# A nanobody against a Cro-like protein, step by step

The target was a Cro-like protein: MNVAICDIIDHMSTLRDYIKSQPRKSRKEWADCFGISRPYLYGLMEGTRHPSLDVALRIADITEGAVPVMAWPNLAAVIRAATPTRQPRQPKRKAGVA

The starting binder was a 121-residue nanobody: DVQLVESGGGLVQAGGSLRLSCAASGFDFDDNLMKWGRQAPGKGREWVSFIIVIANLKAYASSVKGRFTISRDNAKNTLYLQMNNLKPEDTALYYCAKLPLYASPGGGRSWGQGTQVTVSS

Here is the predicted structure of the unmutated complex.
Amino acid sequence: MNVAICDIIDHMSTLRDYIKSQPRKSRKEWADCFGISRPYLYGLMEGTRHPSLDVALRIADITEGAVPVMAWPNLAAVIRAATPTRQPRQPKRKAGVA
Amino acid sequence: DVQLVESGGGLVQAGGSLRLSCAASGFDFDDNLMKWGRQAPGKGREWVSFIIVIANLKAYASSVKGRFTISRDNAKNTLYLQMNNLKPEDTALYYCAKLPLYASPGGGRSWGQGTQVTVSS
Repeated sequence: MNVAICDIIDHMSTLRDYIKSQPRKSRKEWADCFGISRPYLYGLMEGTRHPSLDVALRIADITEGAVPVMAWPNLAAVIRAATPTRQPRQPKRKAGVA
Repeated sequence: DVQLVESGGGLVQAGGSLRLSCAASGFDFDDNLMKWGRQAPGKGREWVSFIIVIANLKAYASSVKGRFTISRDNAKNTLYLQMNNLKPEDTALYYCAKLPLYASPGGGRSWGQGTQVTVSS
């Protein structure tokens, strides 16, 4: 199994997939939920627009993390740049922990 | 075994200050988006503040910006909300929550029970 970068076509599939997985709502209802205009919602779902941090936070909050902030490449780059130290990934278990 | 326990609420006069704490356990603090929210009587829940813990990147609702400060102490696995210049409209049950910072199928929000803040005029 190869998790190639080509399988990450655009974070739009994450928001679009989330919306498709939910009980049906109109695009107006979804836009009202996220506090954005319908054209902006369409752009986010299609990947033709990028969210601001505030919009991404609201989407993450409303979707309960199913569409997290880091799913948006523009914001992942901003967050990475704002991280004061690049921490190596540390295992949850240290030597000798059980 | 995610646990979030809020404390520090109480009765305070308008213009006063309180500091809320959220003791967290059962998850990697740095891997999460942390949040303070509130719910006033008869109203829906509203977000107050977010912190992207690993980057120490903070956001605030416009109604609290300049008055409230979110912070954390990673050694104590504790989230804080410093509330200054409190107003009667800040009266609410305040709760903390965690959300995954990176993709997680089905999400993963956890909530605390909340701590009551009452601001008298």

The site comprised a helical face of the target bearing Leu57 and Asp61, the loop through Glu64 and Gly65, and, further along the chain, Met70, Ile79, Ala82 and Thr83. The nanobody's Leu33 and Phe50 lay against target Leu57, while its Lys35 and Arg109 formed salt bridges with target Asp61. CDR2 covered the target from Ile79 to Thr83, and CDR3 ran from target Glu64 to Met70. Numbering is sequential along each chain and follows no antibody scheme.

All structures and effects on binding were computed, not measured. Each step was made on the best design so far, the parent sequence, and compared with it.

## The CDR3 loop and the tip of CDR2

When S104D was introduced into the starting design, predicted binding was essentially unchanged. Neither serine nor aspartate at this CDR3 position held a steady contact, so the added charge apparently had nothing to act on. The nanobody's own Leu57 gained contact with target Ala82, but the replacement was not kept.

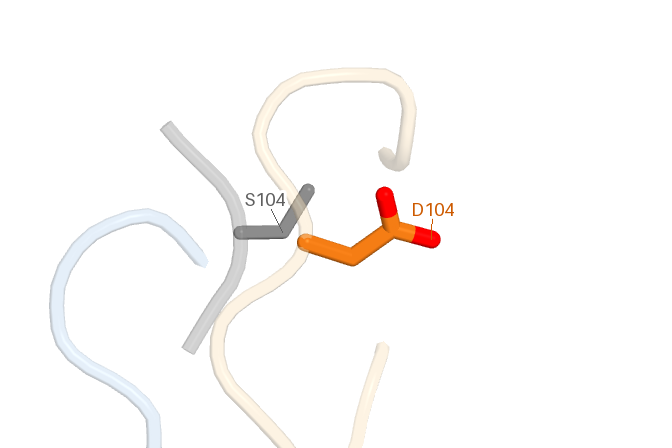
S104D, with no target residue near enough to draw; close-ups show the old side chain in gray, the new one in orange and target residues in blue. These views use one predicted model apiece and draw its polar contacts as dashes; the text counts only contacts that most of the models share.

As far as predicted binding went, A55Y was strongly detrimental. Ala55 in CDR2 had rested against target Ala82, and the tyrosine variant could not be placed reliably on the target. A space suited to a methyl group probably could not take a phenol ring, and alanine stayed.

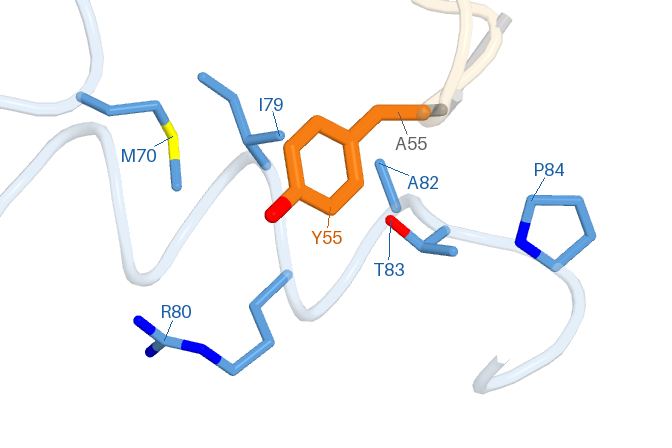
A55Y, laid onto the parent's pose, with target Met70, Ile79, Ala82 and Thr83.

The combined effect of A103F and R109H on modelled binding was neutral, and neither was retained. Phe103, like the alanine, only grazed the target around Pro68. His109 still leaned on target Glu64 but gave up the arginine's salt bridge to target Asp61 and its hydrogen bond to that residue's backbone. Those bonds may have been worth less than they looked, unless the replacements offset each other.

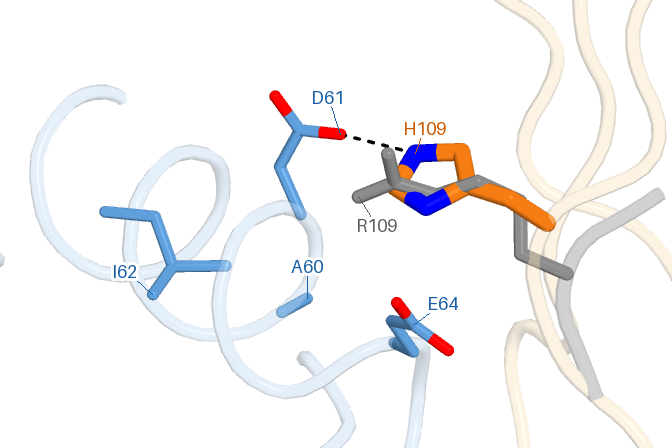
R109H beside target Ala60, Asp61, Ile62 and Glu64.

For binding to the target, I54H was predicted to be detrimental. Histidine kept the isoleucine's contact with target Thr83 and added a hydrogen bond to it, while the nanobody's Pro100 lost contact with target Gly65. An exposed hydrogen bond competes with water, so it may have been a poor trade for aliphatic packing. Ile54 remained in CDR2.

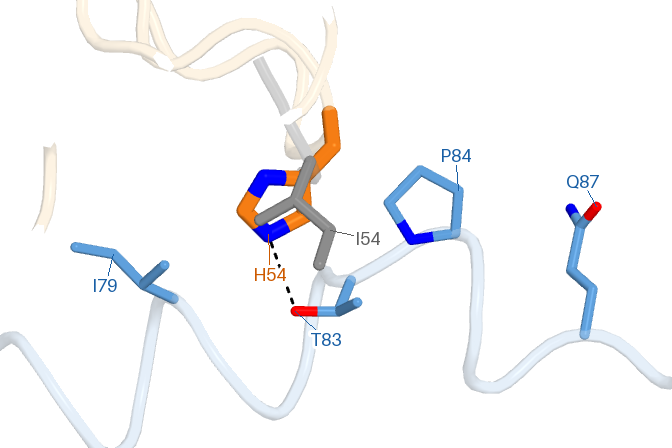
I54H with target Ile79, Thr83, Pro84 and Gln87.

When A59F and L99H entered the parent sequence together, computed binding was greatly weakened, and both were dropped. Ala59 in CDR2 had only brushed target Asp54 and Leu57, whereas Leu99 in CDR3 had lain against target Glu64. The variant had no dependable pose, so the damage could not be traced to either new ring.

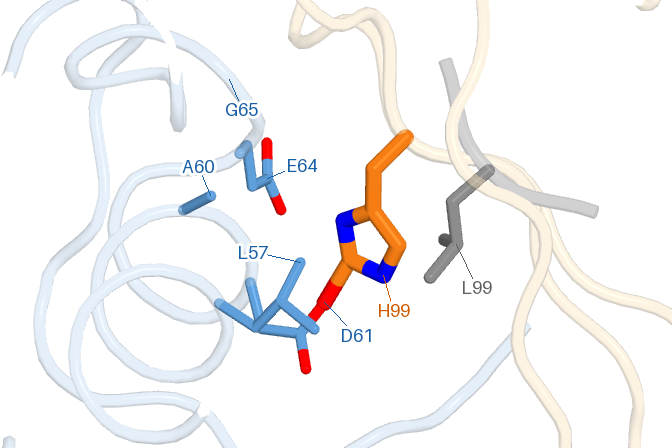
L99H with target Leu57, Asp61, Glu64 and Gly65.

In terms of predicted binding, L101I was neutral. Both isomers sat against target Met70 and made the same main-chain hydrogen bond with it. That bond needs no particular side-chain atom, and the packing seemed to tolerate moving the branch point. CDR3 kept its leucine.

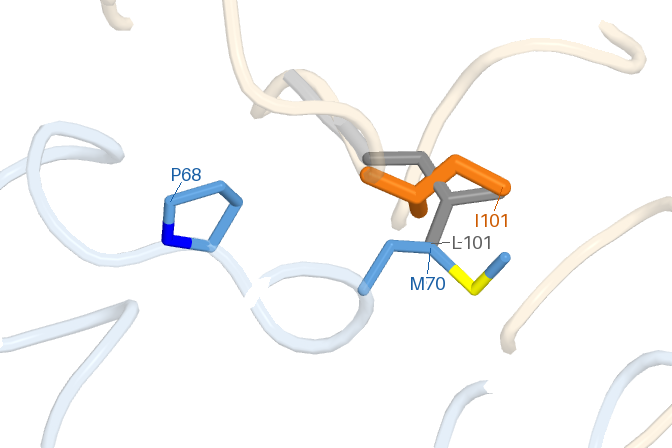
L101I beside target Pro68 and Met70.

## The target's face from Asp54 to Gly65

The effect of A59R on predicted binding was positive, and this variant became the parent sequence. Where alanine had scarcely reached the helix, arginine lay along target Leu53, Asp54 and Leu57 in a shifted pose and formed a salt bridge with that aspartate. It probably suited this mixed patch because its aliphatic stem could cover the leucines while its charged tip met the acid.

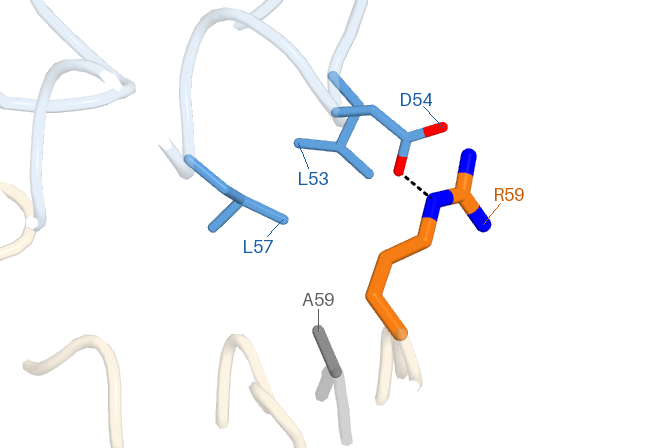
A59R with target Leu53, Asp54 and Leu57.

For modelled binding, F50Y with A55R was detrimental, and the pair was set aside. Tyr50 preserved the ring's contacts with target Leu57 and Asp61 and hydrogen-bonded to the latter. Arg55 kept target Ala82 and also reached Ile79 and the backbone of Val78. However, the pose moved, and the nanobody's Ile52 lost target Ile79 as its Leu57 met target Leu53. The new polar bonds may not have repaid the disturbed packing.

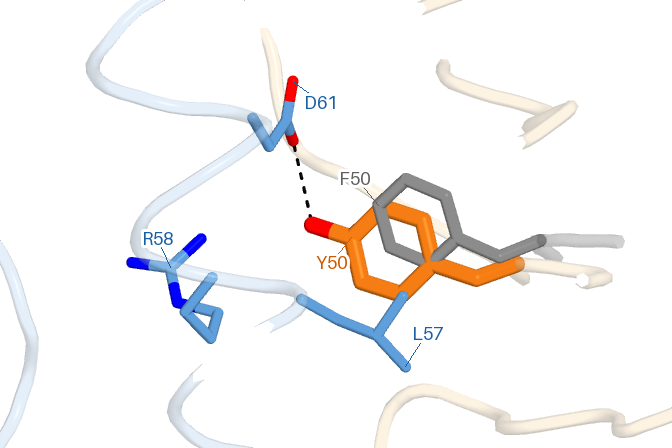
F50Y with target Leu57, Arg58 and Asp61.

When G108N was introduced, expected binding stayed about the same. Gly108 in CDR3 had hardly met target Glu64, while Asn108, in a shifted pose, formed a main-chain hydrogen bond with it. The extra bond brought no evident benefit, perhaps because it only replaced one to water, and glycine was retained.

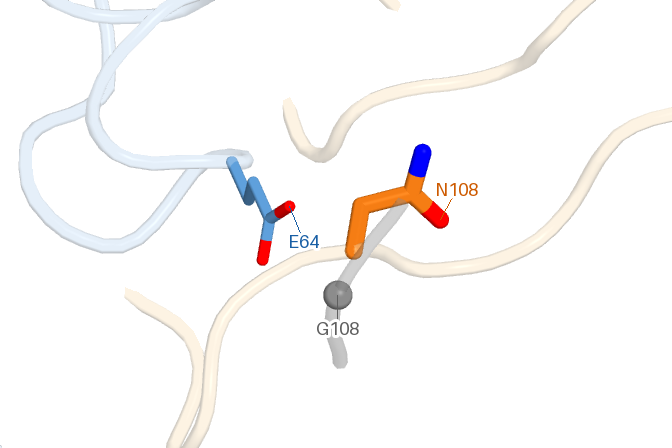
G108N beside target Glu64.

As far as computed binding went, the CDR3 combination of P100H, A103T and R109Y was detrimental. His100 lost the proline's seat on target Gly65, and Thr103 made only glancing contacts. Tyr109 lay against target Asp61 and Glu64, hydrogen-bonding to the aspartate without a salt bridge. As the pose shifted, the nanobody's Leu99 picked up target Gly65, but its Lys35 lost packing against target Asp61 and its Leu101 lost the backbone bond to target Met70. Removing the proline may have loosened the loop, though this step did not isolate it. None was kept.

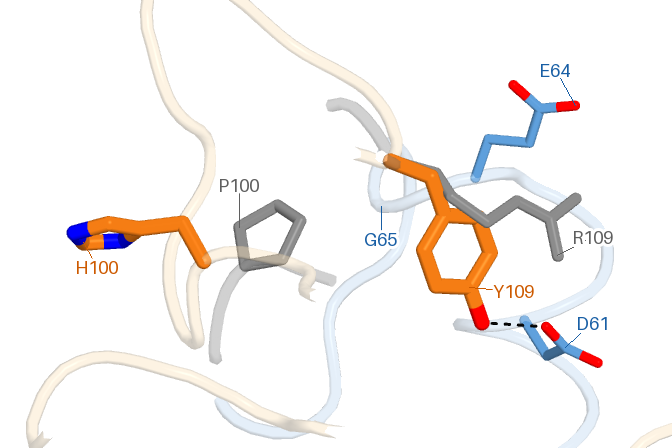
R109Y and P100H with target Asp61, Glu64 and Gly65.

The joint effect of K35N, F50N and L101V on predicted binding was strongly negative, and the parent sequence stood. No trustworthy pose emerged. The step removed the charge paired with target Asp61 and the ring covering target Leu57, and it shortened the side chain against target Met70. Any of these could have contributed.

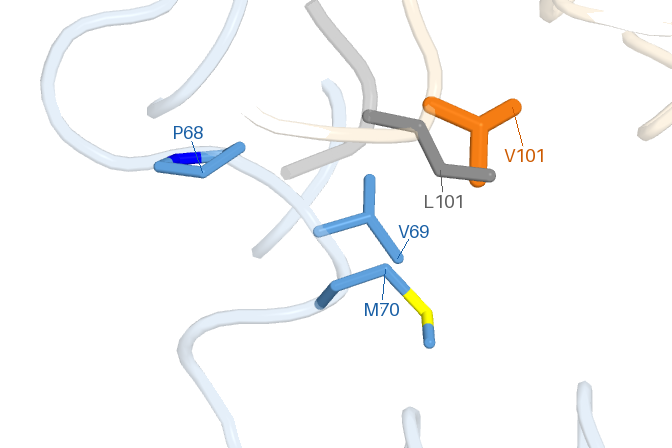
L101V with target Pro68, Val69 and Met70.

For binding to the target, F50H, P105Y and R109K together were predicted to be severely detrimental, and were discarded. His50 retained target Leu57 but no longer lay against Asp61. Position 105 made no lasting contact as either residue. Lys109 kept the salt bridge to target Asp61 and the contact with Glu64, losing the hydrogen bond to the aspartate's backbone. These modest changes did not readily explain so large a fall.

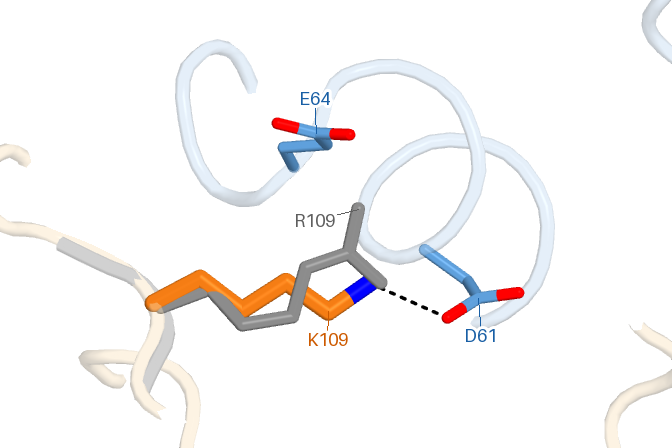
R109K with target Asp61 and Glu64, the old binder laid onto the new pose.

## Around the target's Met70 and Asp61

When D30E, N32Y and A103P were introduced, modelled binding improved, and all three passed into the parent sequence. In CDR1, Glu30 reached a salt bridge with target Arg86 where the shorter aspartate had no steady partner, while position 32 stayed out of contact. In CDR3, Ala103 had only skimmed target Ser13 and Pro68, but proline settled against target Pro68, Met70 and Ala71. A rigid, nonpolar ring plausibly suited that patch, although the credit could not be divided among the replacements.

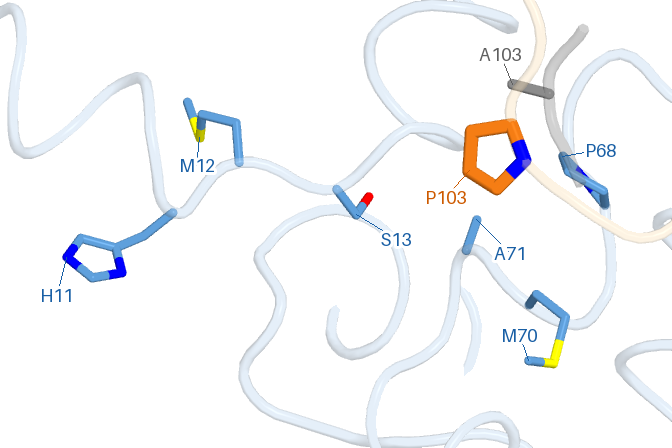
A103P with target Ser13, Pro68, Met70 and Ala71.

In terms of predicted binding, F50E with P100N was highly detrimental. Glu50 still touched target Leu57 but brought a negative charge close to target Asp61, and Asn100 kept only a trace of the proline's contact with target Gly65. In the shifted pose, the nanobody's Lys35 and Ala55 lost their packing against target Asp61 and Ala82, while its Glu30 and Leu99 met target Arg89 and Gly65. Charge repulsion and a looser CDR3 were both plausible causes, and neither replacement was kept.

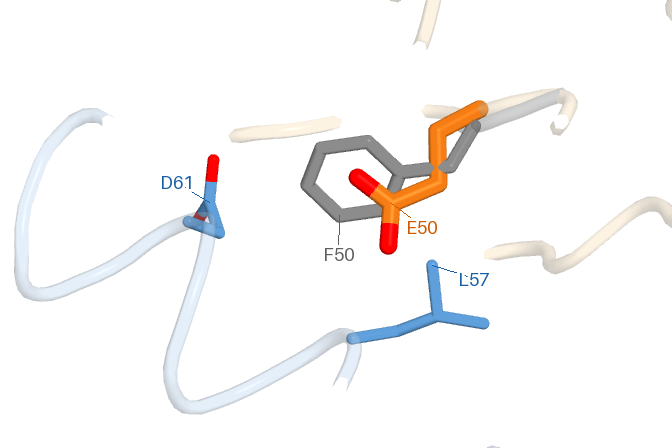
F50E with target Leu57 and Asp61, the old binder superposed on the new pose.

The effect of F50H alone on computed binding was negative, so phenylalanine stayed. Once again histidine held target Leu57 and lost the contact with target Asp61. With the replacement isolated, the likely reading was that a smaller, more polar ring covered this helix less well.

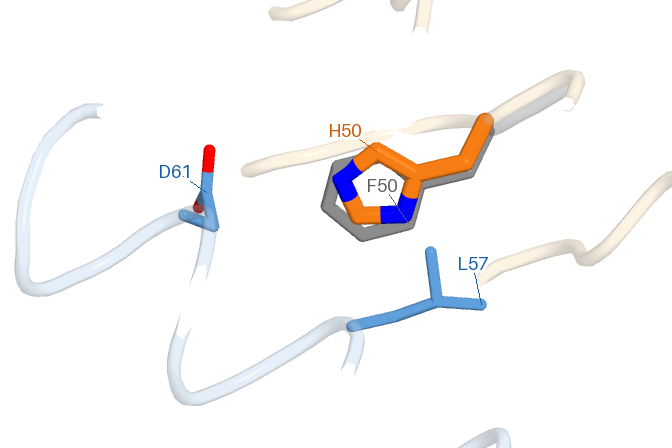
F50H beside target Leu57 and Asp61.

For predicted binding, R109K alone was neutral, and it was not adopted. In this parent sequence, Arg109 lay against target Glu64 and made its salt bridge there. Lysine kept the packing but paired with target Asp61, suggesting that the choice of acidic partner mattered little.

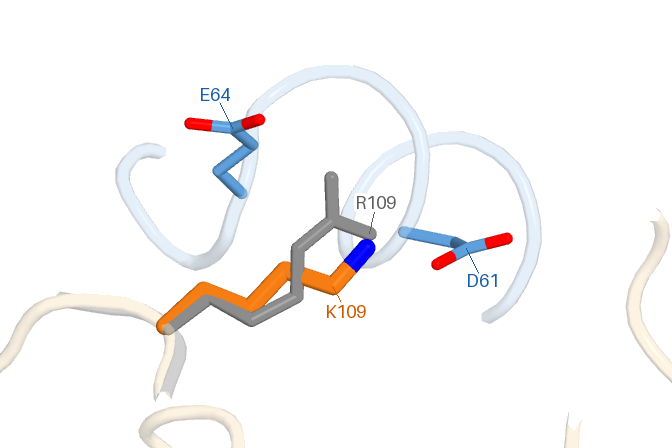
R109K with target Asp61 and Glu64, the old binder overlaid on the new pose.

When L101G and Y102F were introduced, expected binding was much weaker, and both were rejected. Gly101 lost the leucine's packing and backbone hydrogen bond with target Met70. Phe102 kept the tyrosine's contact with that methionine and added target Ile79. The pose shifted, bringing the nanobody's Ile52, Arg59 and Leu99 against target Leu57, Asp54 and Asp61, respectively. Meanwhile its Leu99 left target Glu64, and its Pro103 left target Pro68 and Ala71. Glycine may have removed an anchor and freed the backbone, though it was not tested alone.

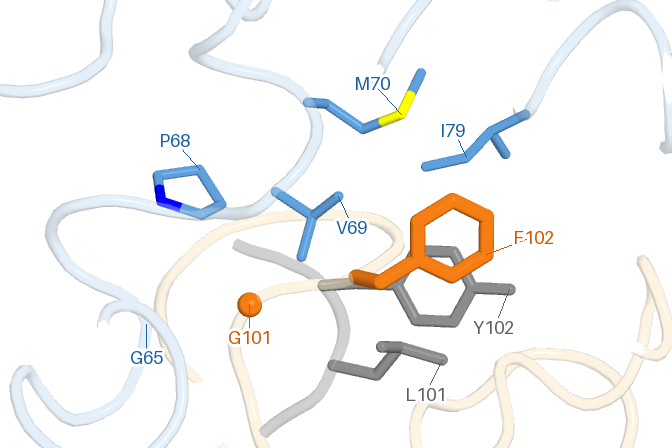
L101G and Y102F with target Gly65, Pro68, Met70 and Ile79.

As far as modelled binding went, F29I with R109P was beneficial, and both were carried forward. Position 29 in CDR1 had no steady target contact before or after. Pro109 stayed against target Glu64 without the arginine's salt bridge, and the nanobody's Lys35 lost packing against target Asp61 while remaining paired with it. The contacts did not explain the gain; a stiffer CDR3 base or altered packing within CDR1 might have been responsible.

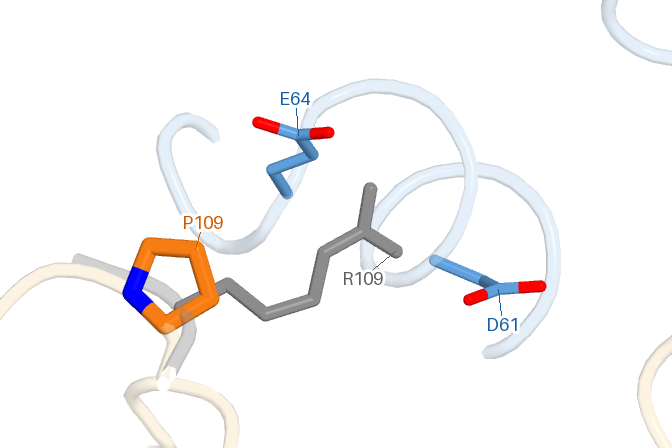
R109P beside target Asp61 and Glu64.

## The whole interface

The best design overall carried F29I, D30E, N32Y, A59R, A103P and R109P. Its interface was modelled with confidence, and it was predicted to bind far better than the start.

Its sequence was: DVQLVESGGGLVQAGGSLRLSCAASGFDIEDYLMKWGRQAPGKGREWVSFIIVIANLKRYASSVKGRFTISRDNAKNTLYLQMNNLKPEDTALYYCAKLPLYPSPGGGPSWGQGTQVTVSS

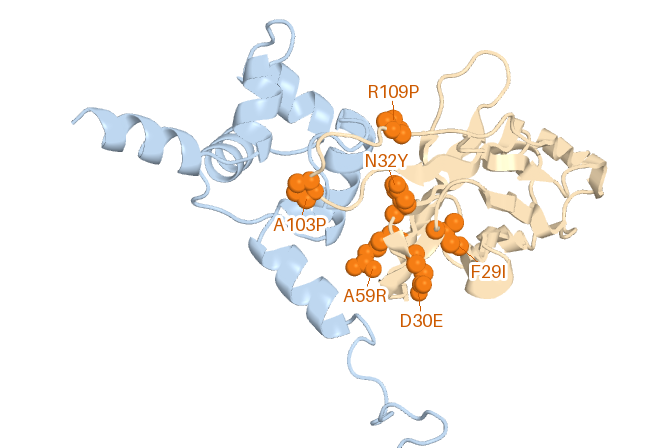
The final complex, with the target in pale blue, the binder in pale orange and the side chains that differ from the start as orange spheres.

Against the target's helix from Asp54 to Asp61, the predictions favored nonpolar packing flanked by positive charges. The nanobody's Leu33 and Phe50 covered target Leu57, while its Arg59 and Lys35 paired with target Asp54 and Asp61. Single replacements supported Phe50 and Arg59 most directly. Facing target Ile79 to Thr83, the favored CDR2 residues were aliphatic: Ile52, Ile54 and a small Ala55.

In CDR3, the favored arrangement placed Leu99 and Pro100 on target Glu64 and Gly65, and leucine or isoleucine at 101, with its backbone bond, on target Met70. The nanobody's Tyr102 and Pro103 completed that patch, and its Pro109 and framework Trp111 lay against target Glu64. Position 109 did not appear to need a charge.

The predictions argued against polar or acidic residues at binder position 50, histidine at 54, bulk at 55, and combinations that removed Lys35, Leu99, Pro100 or the side chain at 101. They generally favored preserving close packing over adding a hydrogen bond.